Biochemist: Which surface does this minibinder cover? The target is a eukaryotic BSD domain-containing protein, possibly just one domain of it.

Target: MGGGSSKELAAAEVWPPGWLEIPEGPRLIARTAILTISSMTPDEFCAMSGAPYCIPADQWDFAEFHAAAAAAVQEDAKINKLTYACVPRRMDESDFWRLYFSKVLYILDSVKQHGTYPPPVAEPSAAPPPQQPSEEDRGCLVQ

Starting binder: QALSPSERAARIFYRLRALAYFIQASSKGAEDAPEEYIEYLKEKRREAMEEIREFLAENTPEVRRYAEYAEELLRMLEQ

Structure prediction before any mutation:
């Protein structure tokens, strides 16, 4: 019963989370984009807190991401410098990794859905189905 | 969401292992870090070691299955 948990956390399988579910070609696109996150200035990185793709703080459990964060630091030599500039002065370490993995997962999702990052622009001004006005359509993003 | 004692012990141990490895990875590049960050890492390391000791102190049969590995994490973090 408990043996299965110990096999799930092989280091190569934890970063980026869900990476092996993506076909090999698009994985390279995702990896390249993910490696640019650590090239942001501290101001650019902190500004991601306003982005709509960010995991809400009350849904973030950094302990579930410790292994992925360790792997990320090992795979991306620039992360530590960005961490030094942001933590703890600008944000808690948990918040740093919340923003980082929010962006990682956004990139992975874009590549899964569209085969590329950044995602294609989806707002033609003449959208034919001007679907209206159900709060459920907006407030139920879990689906 | 009720975990069996064995599942609970495994979950706690692997979360502690991941935390310990993360602290080690963060520490490797910290020689050039600001002193404020170095002090933060020292406190984080101390807290992680305390959590591992609390896990070991439960001393149930399920915890003892991980005891050698948890002791190894403590030795790793003491450095």
């Amino acid at each position: 019963m408990g043996g299965g948990s110990s096999k799930e956390l092989a280091a190569a399988e934890v970063w980026p989370p869900g990476w092996l579910e993506i076909p090999e070609g698009p994985r390279l696109i995702a990896r390249t984009a993910i490696l640019t996150i650590s090239s942001m200035t501290p101001d650019e990185f902190c500004a991601m807190s306003g982005a709509p793709y960010c995991i809400p703080a009350d849904q973030w459990d950094f302990a579930e991401f410790h292994a992925a964060a360790a792997a990320a630091v090992q795979e991306d030599a620039k992360i530590n410098k960005l961490t030094y500039a942001c933590v703890p002065r600008r944000m808690d370490e948990s918040d740093f990794w919340r923003l980082y993995f929010s962006k990682v997962l956004y990139i992975l999702d874009s590549v899964k859905q569209h085969g590329t990052y950044p995602p294609p622009v989806a707002e033609p001004s003449a959208a034919p189905p001007p679907q209206q006005p159900s709060e459920e359509d907006r407030g139920c993003l879990v689906q | 969401q009720a975990l069996s004692p064995s599942e609970r012990a495994a979950r706690i141990f692997y979360r502690l292992r991941a935390l310990a490895y993360f602290i080690q990875a963060s520490s490797k590049g910290a020689e050039d870090a600001p002193e404020e960050y170095i002090e933060y890492l020292k406190e984080k390391r101390r807290e992680a070691m305390e959590e591992i000791r609390e896990f070991l102190a439960e001393n149930t049969p399920e915890v003892r299955r991980y005891a050698e590995y948890a002791e190894e994490l403590l030795r790793m973090l003491e450095q």

Structural biologist: A mostly helical patch. The binder's first helix runs from the target's acidic D61 and E64 across H66, A67 and A70. The following loop meets the target's Y84, and the second helix reaches V87, P88 and E93. All structures and binding effects here are computed estimates that experiments would have to confirm.

Biochemist: What does Y37I do to the binder?

Structural biologist: It is predicted to diminish binding sharply. Y37, on the second helix, lies against the target's T83, Y84 and V87, and with isoleucine the binder cannot be placed reliably. A shorter, branched side chain probably cannot span that surface as the ring does.

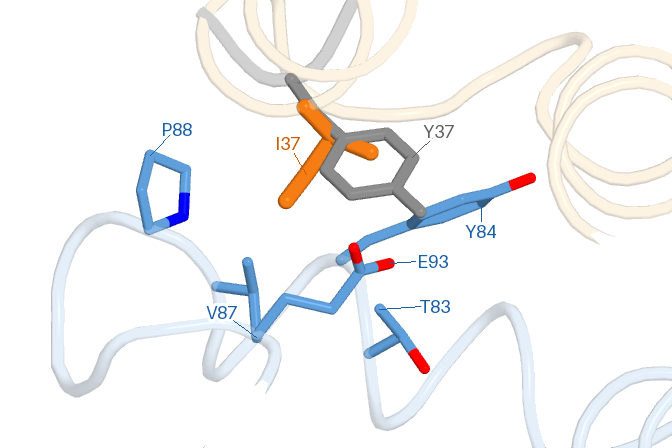
Y37I overlaid on the earlier pose near T83, Y84 and V87, with the old side chain gray, the new orange and target residues blue. Dashes in these pictures mark polar contacts in a single prediction; the text counts only contacts that most of the models share.

Biochemist: And A30I, in the loop?

Structural biologist: That design is expected to be a stronger binder. Isoleucine keeps alanine's backbone hydrogen bond to the target's Y84 and adds nonpolar contact with it. Binder S26 and K28 gain backbone hydrogen bonds to Y84 too, although R15 loses its salt bridge to the target's D61. The loop may sit more snugly, and this becomes the working design.

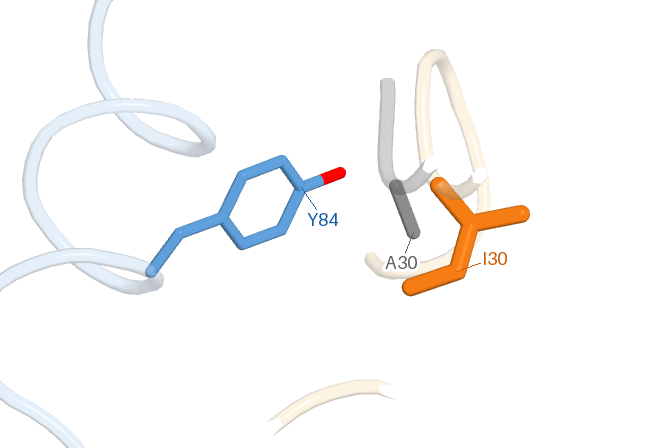
A30I beside the target's Y84.

Biochemist: What about R11Y with G29A?

Structural biologist: The pair is far less likely to bind, by the model. R11, on the first helix, forms a salt bridge with the target's E64, while loop residue G29 grazes Y84. No dependable pose emerges. Losing the charge or restricting the loop could be responsible.

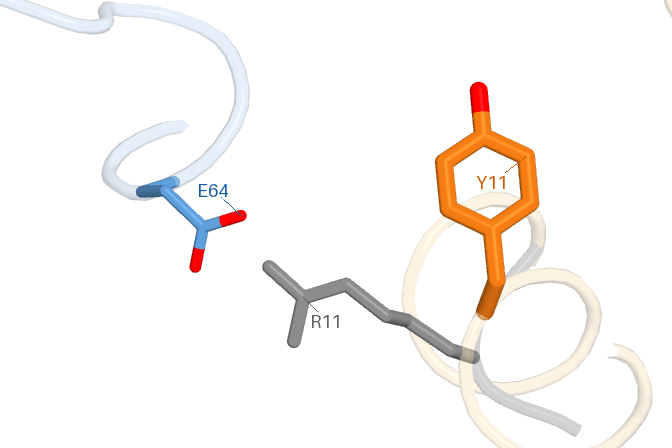
R11Y overlaid on the earlier pose, with the target's E64.

Biochemist: How do R11H, A18S and Y37L fare together?

Structural biologist: They are expected to hurt badly, leaving the binder's position uncertain. The edits remove the arginine that pairs with the target's E64, put a hydroxyl where A18 meets H66 and A67, and take away the ring at 37. Their individual shares are unknown.

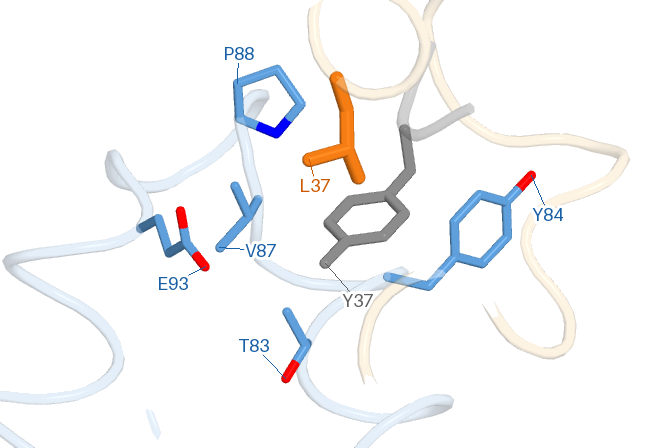
Y37L with the target's T83, Y84, V87, P88 and E93.

Biochemist: What happens with E36A?

Structural biologist: It is predicted to be strongly deleterious. On the second helix, E36 only brushes the target's P88 and R89, and alanine still brushes P88. Binder R17 gains contact with the target's E8, but A25, S26 and K28 lose backbone hydrogen bonds to N80 or Y84. The local change hardly explains so large an effect.

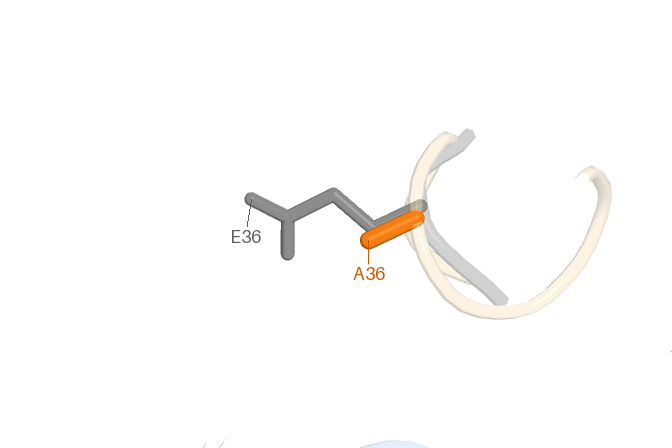
E36A, with the old binder overlaid on the new pose and no target residue close enough to draw.

Biochemist: And M76I?

Structural biologist: That is predicted to be neutral. Neither side chain makes lasting target contact from this spot on the third helix, which probably explains the indifference. The working design keeps methionine.

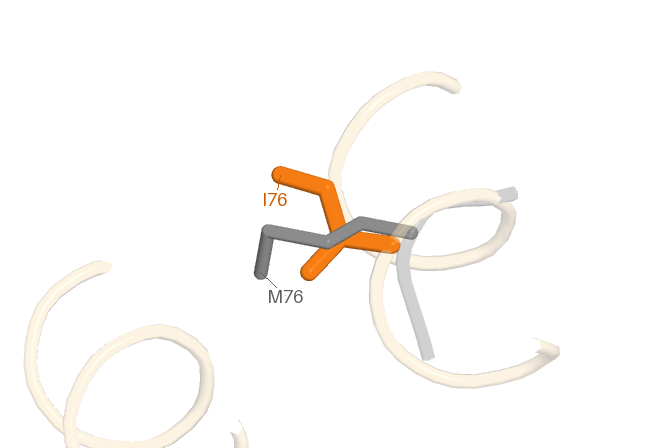
M76I, with the old binder overlaid on the new pose and no target residue within drawing range.

Biochemist: Suppose A18N comes with Y37M?

Structural biologist: Expect a much weaker binder. N18 retains the target's A67 but loses H66, and M37 retains Y84 but loses T83 and V87. Binder R15 regains D61, yet I30 loses its hydrogen bond to Y84 and K44 its salt bridge to E93. Reduced coverage at both edited sites is a plausible cause.

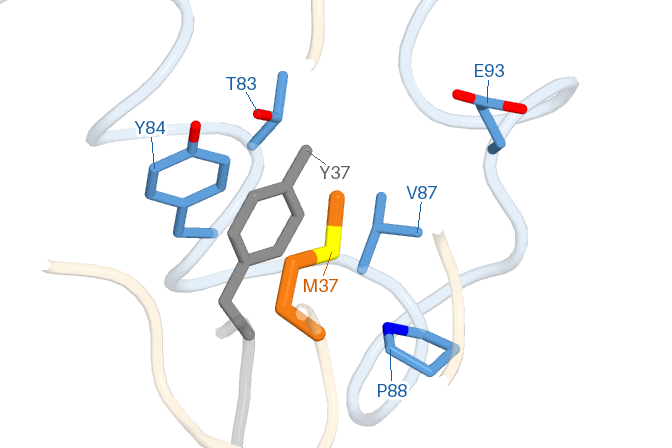
Y37M with the target's T83, Y84, V87, P88 and E93.

Biochemist: What of A18K, F22K and P34L?

Structural biologist: These are predicted to diminish binding greatly, and no trustworthy pose remains. F22, on the first helix, nestles among the target's F62, H66, A69, A70, E93 and W97, while loop residue P34 rests against Y84. Lysines at 18 and 22 may be costly to bury, and losing proline may loosen the loop.

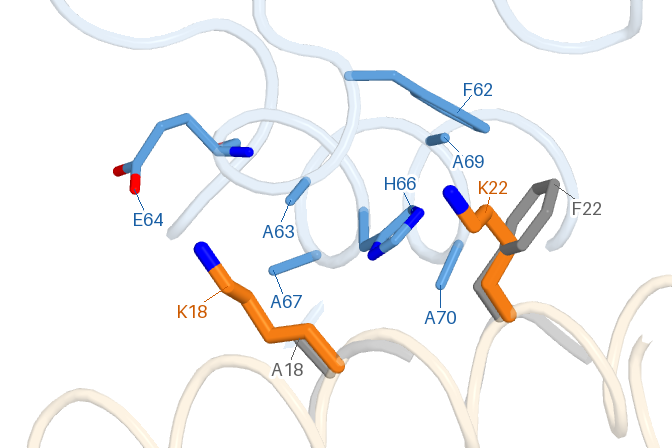
F22K and A18K overlaid on the earlier pose, near the target's F62, H66, A67 and A70.

Biochemist: How about A18G with Y21A?

Structural biologist: By the model, this design is more likely to bind. G18 touches the target's H66 and A67 more lightly than alanine does, and position 21 skims A70 either way. Binder R15 recovers its salt bridge to D61, while A25, S26 and K28 lose their backbone hydrogen bonds to N80 or Y84. Less bulk may let the first helix settle differently, though neither edit can be credited alone. Both enter the working design.

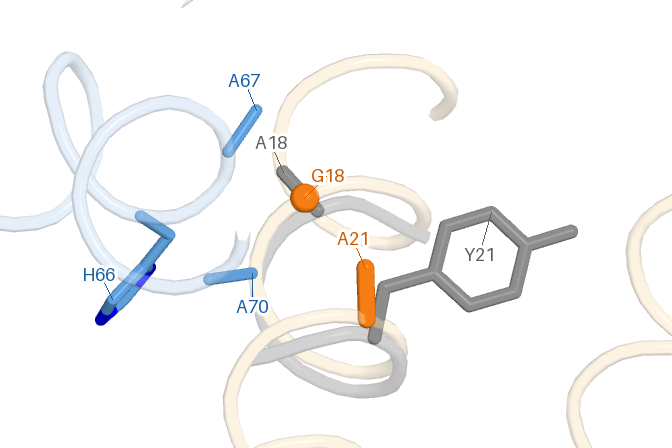
A18G and Y21A facing the target's H66, A67 and A70.

Biochemist: What do K28L, D32P and A33Y do in the loop?

Structural biologist: They are expected to hurt severely. K28 lightly touches the target's N80 and Y84, D32 grazes Y84, and A33 sits against it. Afterward, the binder has no convincing placement. Proline could distort the loop, or tyrosine could crowd Y84.

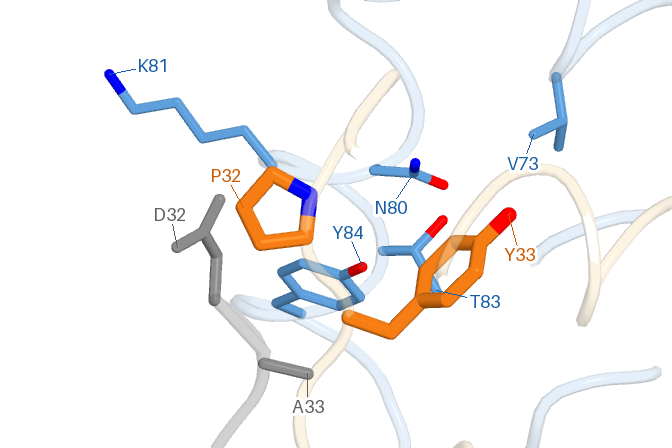
A33Y and D32P overlaid on the earlier pose, near the target's N80, T83 and Y84.

Biochemist: And L19K, I30V and Y40N?

Structural biologist: That combination is predicted to boost binding. K19 lies against the target's H66, as leucine does. Position 30, by now only glancing off Y84, stays that way as valine. On the second helix, Y40 gives up its hydrogen bond and close contact with the target's E93, and N40 just reaches P88. These contacts do not explain the gain. All three edits join the working design.

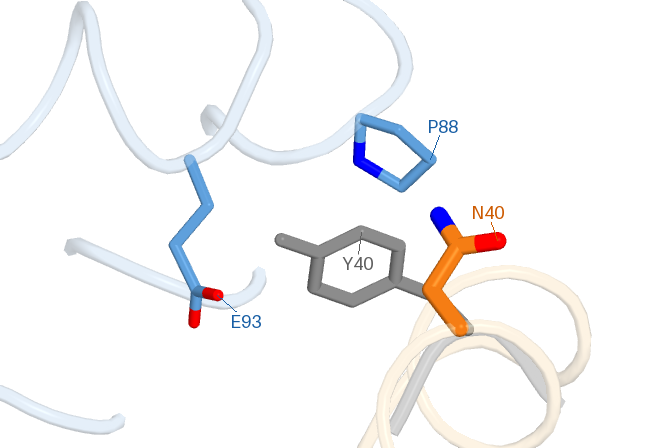
Y40N with the target's P88 and E93.

Biochemist: What does E36M do?

Structural biologist: Predicted binding is about unchanged. In the working design E36 rests against the target's P88, and methionine does the same, so the negative charge seems dispensable. Glutamate stays.

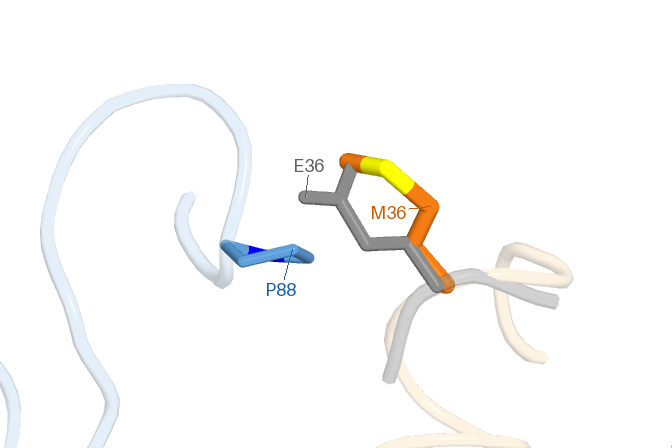
E36M beside the target's P88.

Biochemist: What about R11L with I23S?

Structural biologist: This is expected to be a far weaker binder. Leucine loses the salt bridge to the target's E64, while position 23, also on the first helix, has no steady target contact either way. The binder shifts: K28 gains a backbone hydrogen bond to N80, but Y37 loses its contact with V87 and a hydrogen bond it now makes to E93. The missing charge is a likely contributor, though serine could also destabilize the helix.

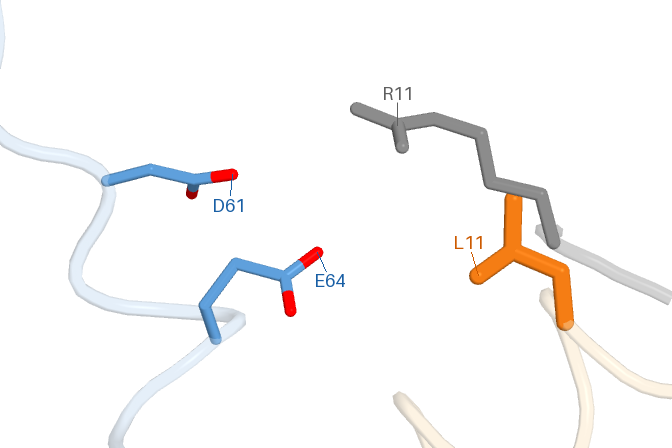
R11L with the target's D61 and E64.

Biochemist: And E36K?

Structural biologist: It is expected neither to help nor to hurt, so it is not kept. Lysine meets the target's P88 as glutamate does. With methionine tolerated and alanine disfavored, length may matter more than charge, although alanine appears in an earlier working design.

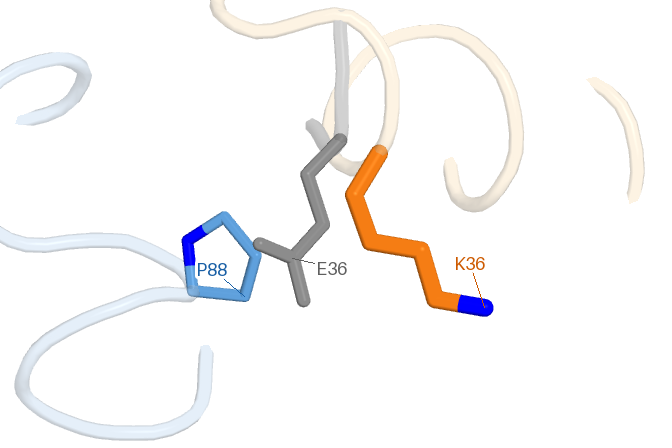
E36K beside the target's P88.

Biochemist: What does F22K do alone?

Structural biologist: The model makes it much less likely to bind, with no reliable pose. The phenylalanine ring fills a largely nonpolar pocket that includes the target's F62, A69, A70 and W97. A flexible, charged chain presumably fills it poorly, even with E93 nearby.

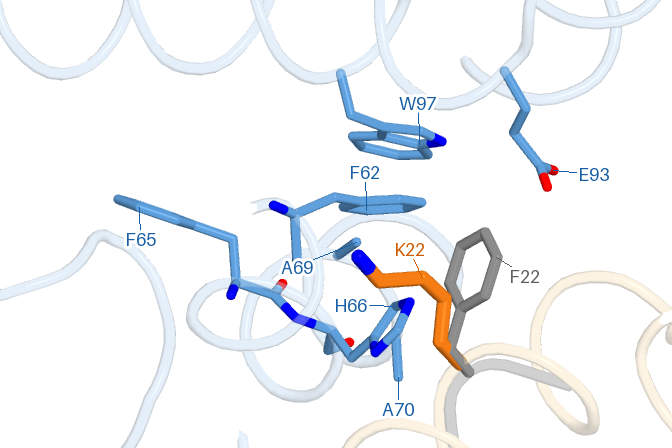
F22K overlaid on the earlier pose, among the target's F62, H66, A69, A70, E93 and W97.

Biochemist: How about K19L, I52L and N59D?

Structural biologist: Together they are predicted to be neutral, and none is kept. Leucine at 19 maintains contact with the target's H66. Position 52, on the second helix, and 59, in a loop, have no lasting target contact before or after. Binder R15 loses some close contact with E64. Lysine at 19 therefore seems optional.

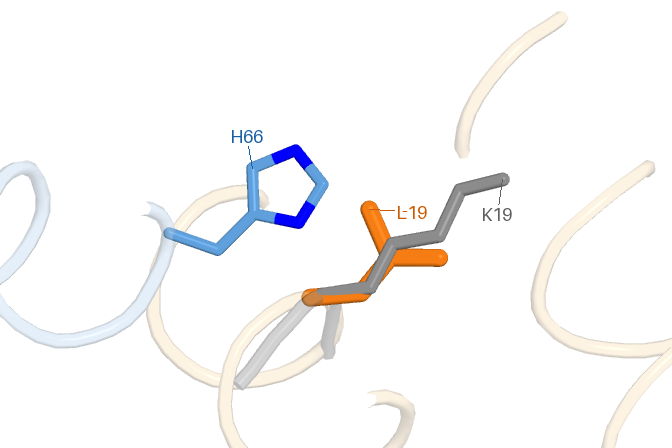
K19L beside the target's H66.

Biochemist: Which design comes out best overall?

Structural biologist: The one carrying A18G, L19K, Y21A, A30V and Y40N. It is expected to be a much stronger binder than the start, and its interface is modelled with confidence.

Final binder: QALSPSERAARIFYRLRGKAAFIQASSKGVEDAPEEYIENLKEKRREAMEEIREFLAENTPEVRRYAEYAEELLRMLEQ

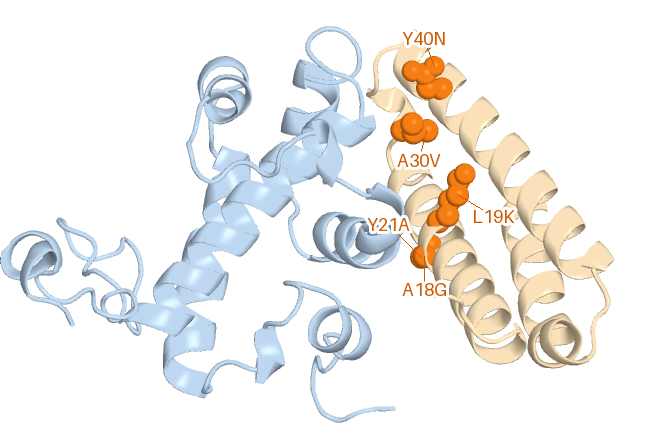
The whole final complex, with the target pale blue, the binder pale orange and side chains that differ from the start as orange spheres.

Biochemist: So what does this target want from a binder?

Structural biologist: The predictions favor aromatic anchors: F22 in the pocket by the target's F62 and W97, and Y37 across T83, Y84 and V87, with a hydrogen bond to E93. Positive side chains complement the acidic residues, with binder R11 at E64, R15 at D61 and E64, and K44 at E93, though none is edited alone. The binder's G29, D32, A33 and P34 hold the loop against Y84.

Small residues at binder positions 18 and 21 are favored as a pair. Position 19 accepts leucine or lysine, 30 suits isoleucine or valine, 36 appears to prefer a long side chain, and 40 need not be aromatic. The predictions argue against lysine at 22, aliphatic replacements at 37 and alanine at 36. Less certainly, because those edits come in groups, they also discourage replacing R11, enlarging 18, or putting proline and extra bulk at 32 and 33.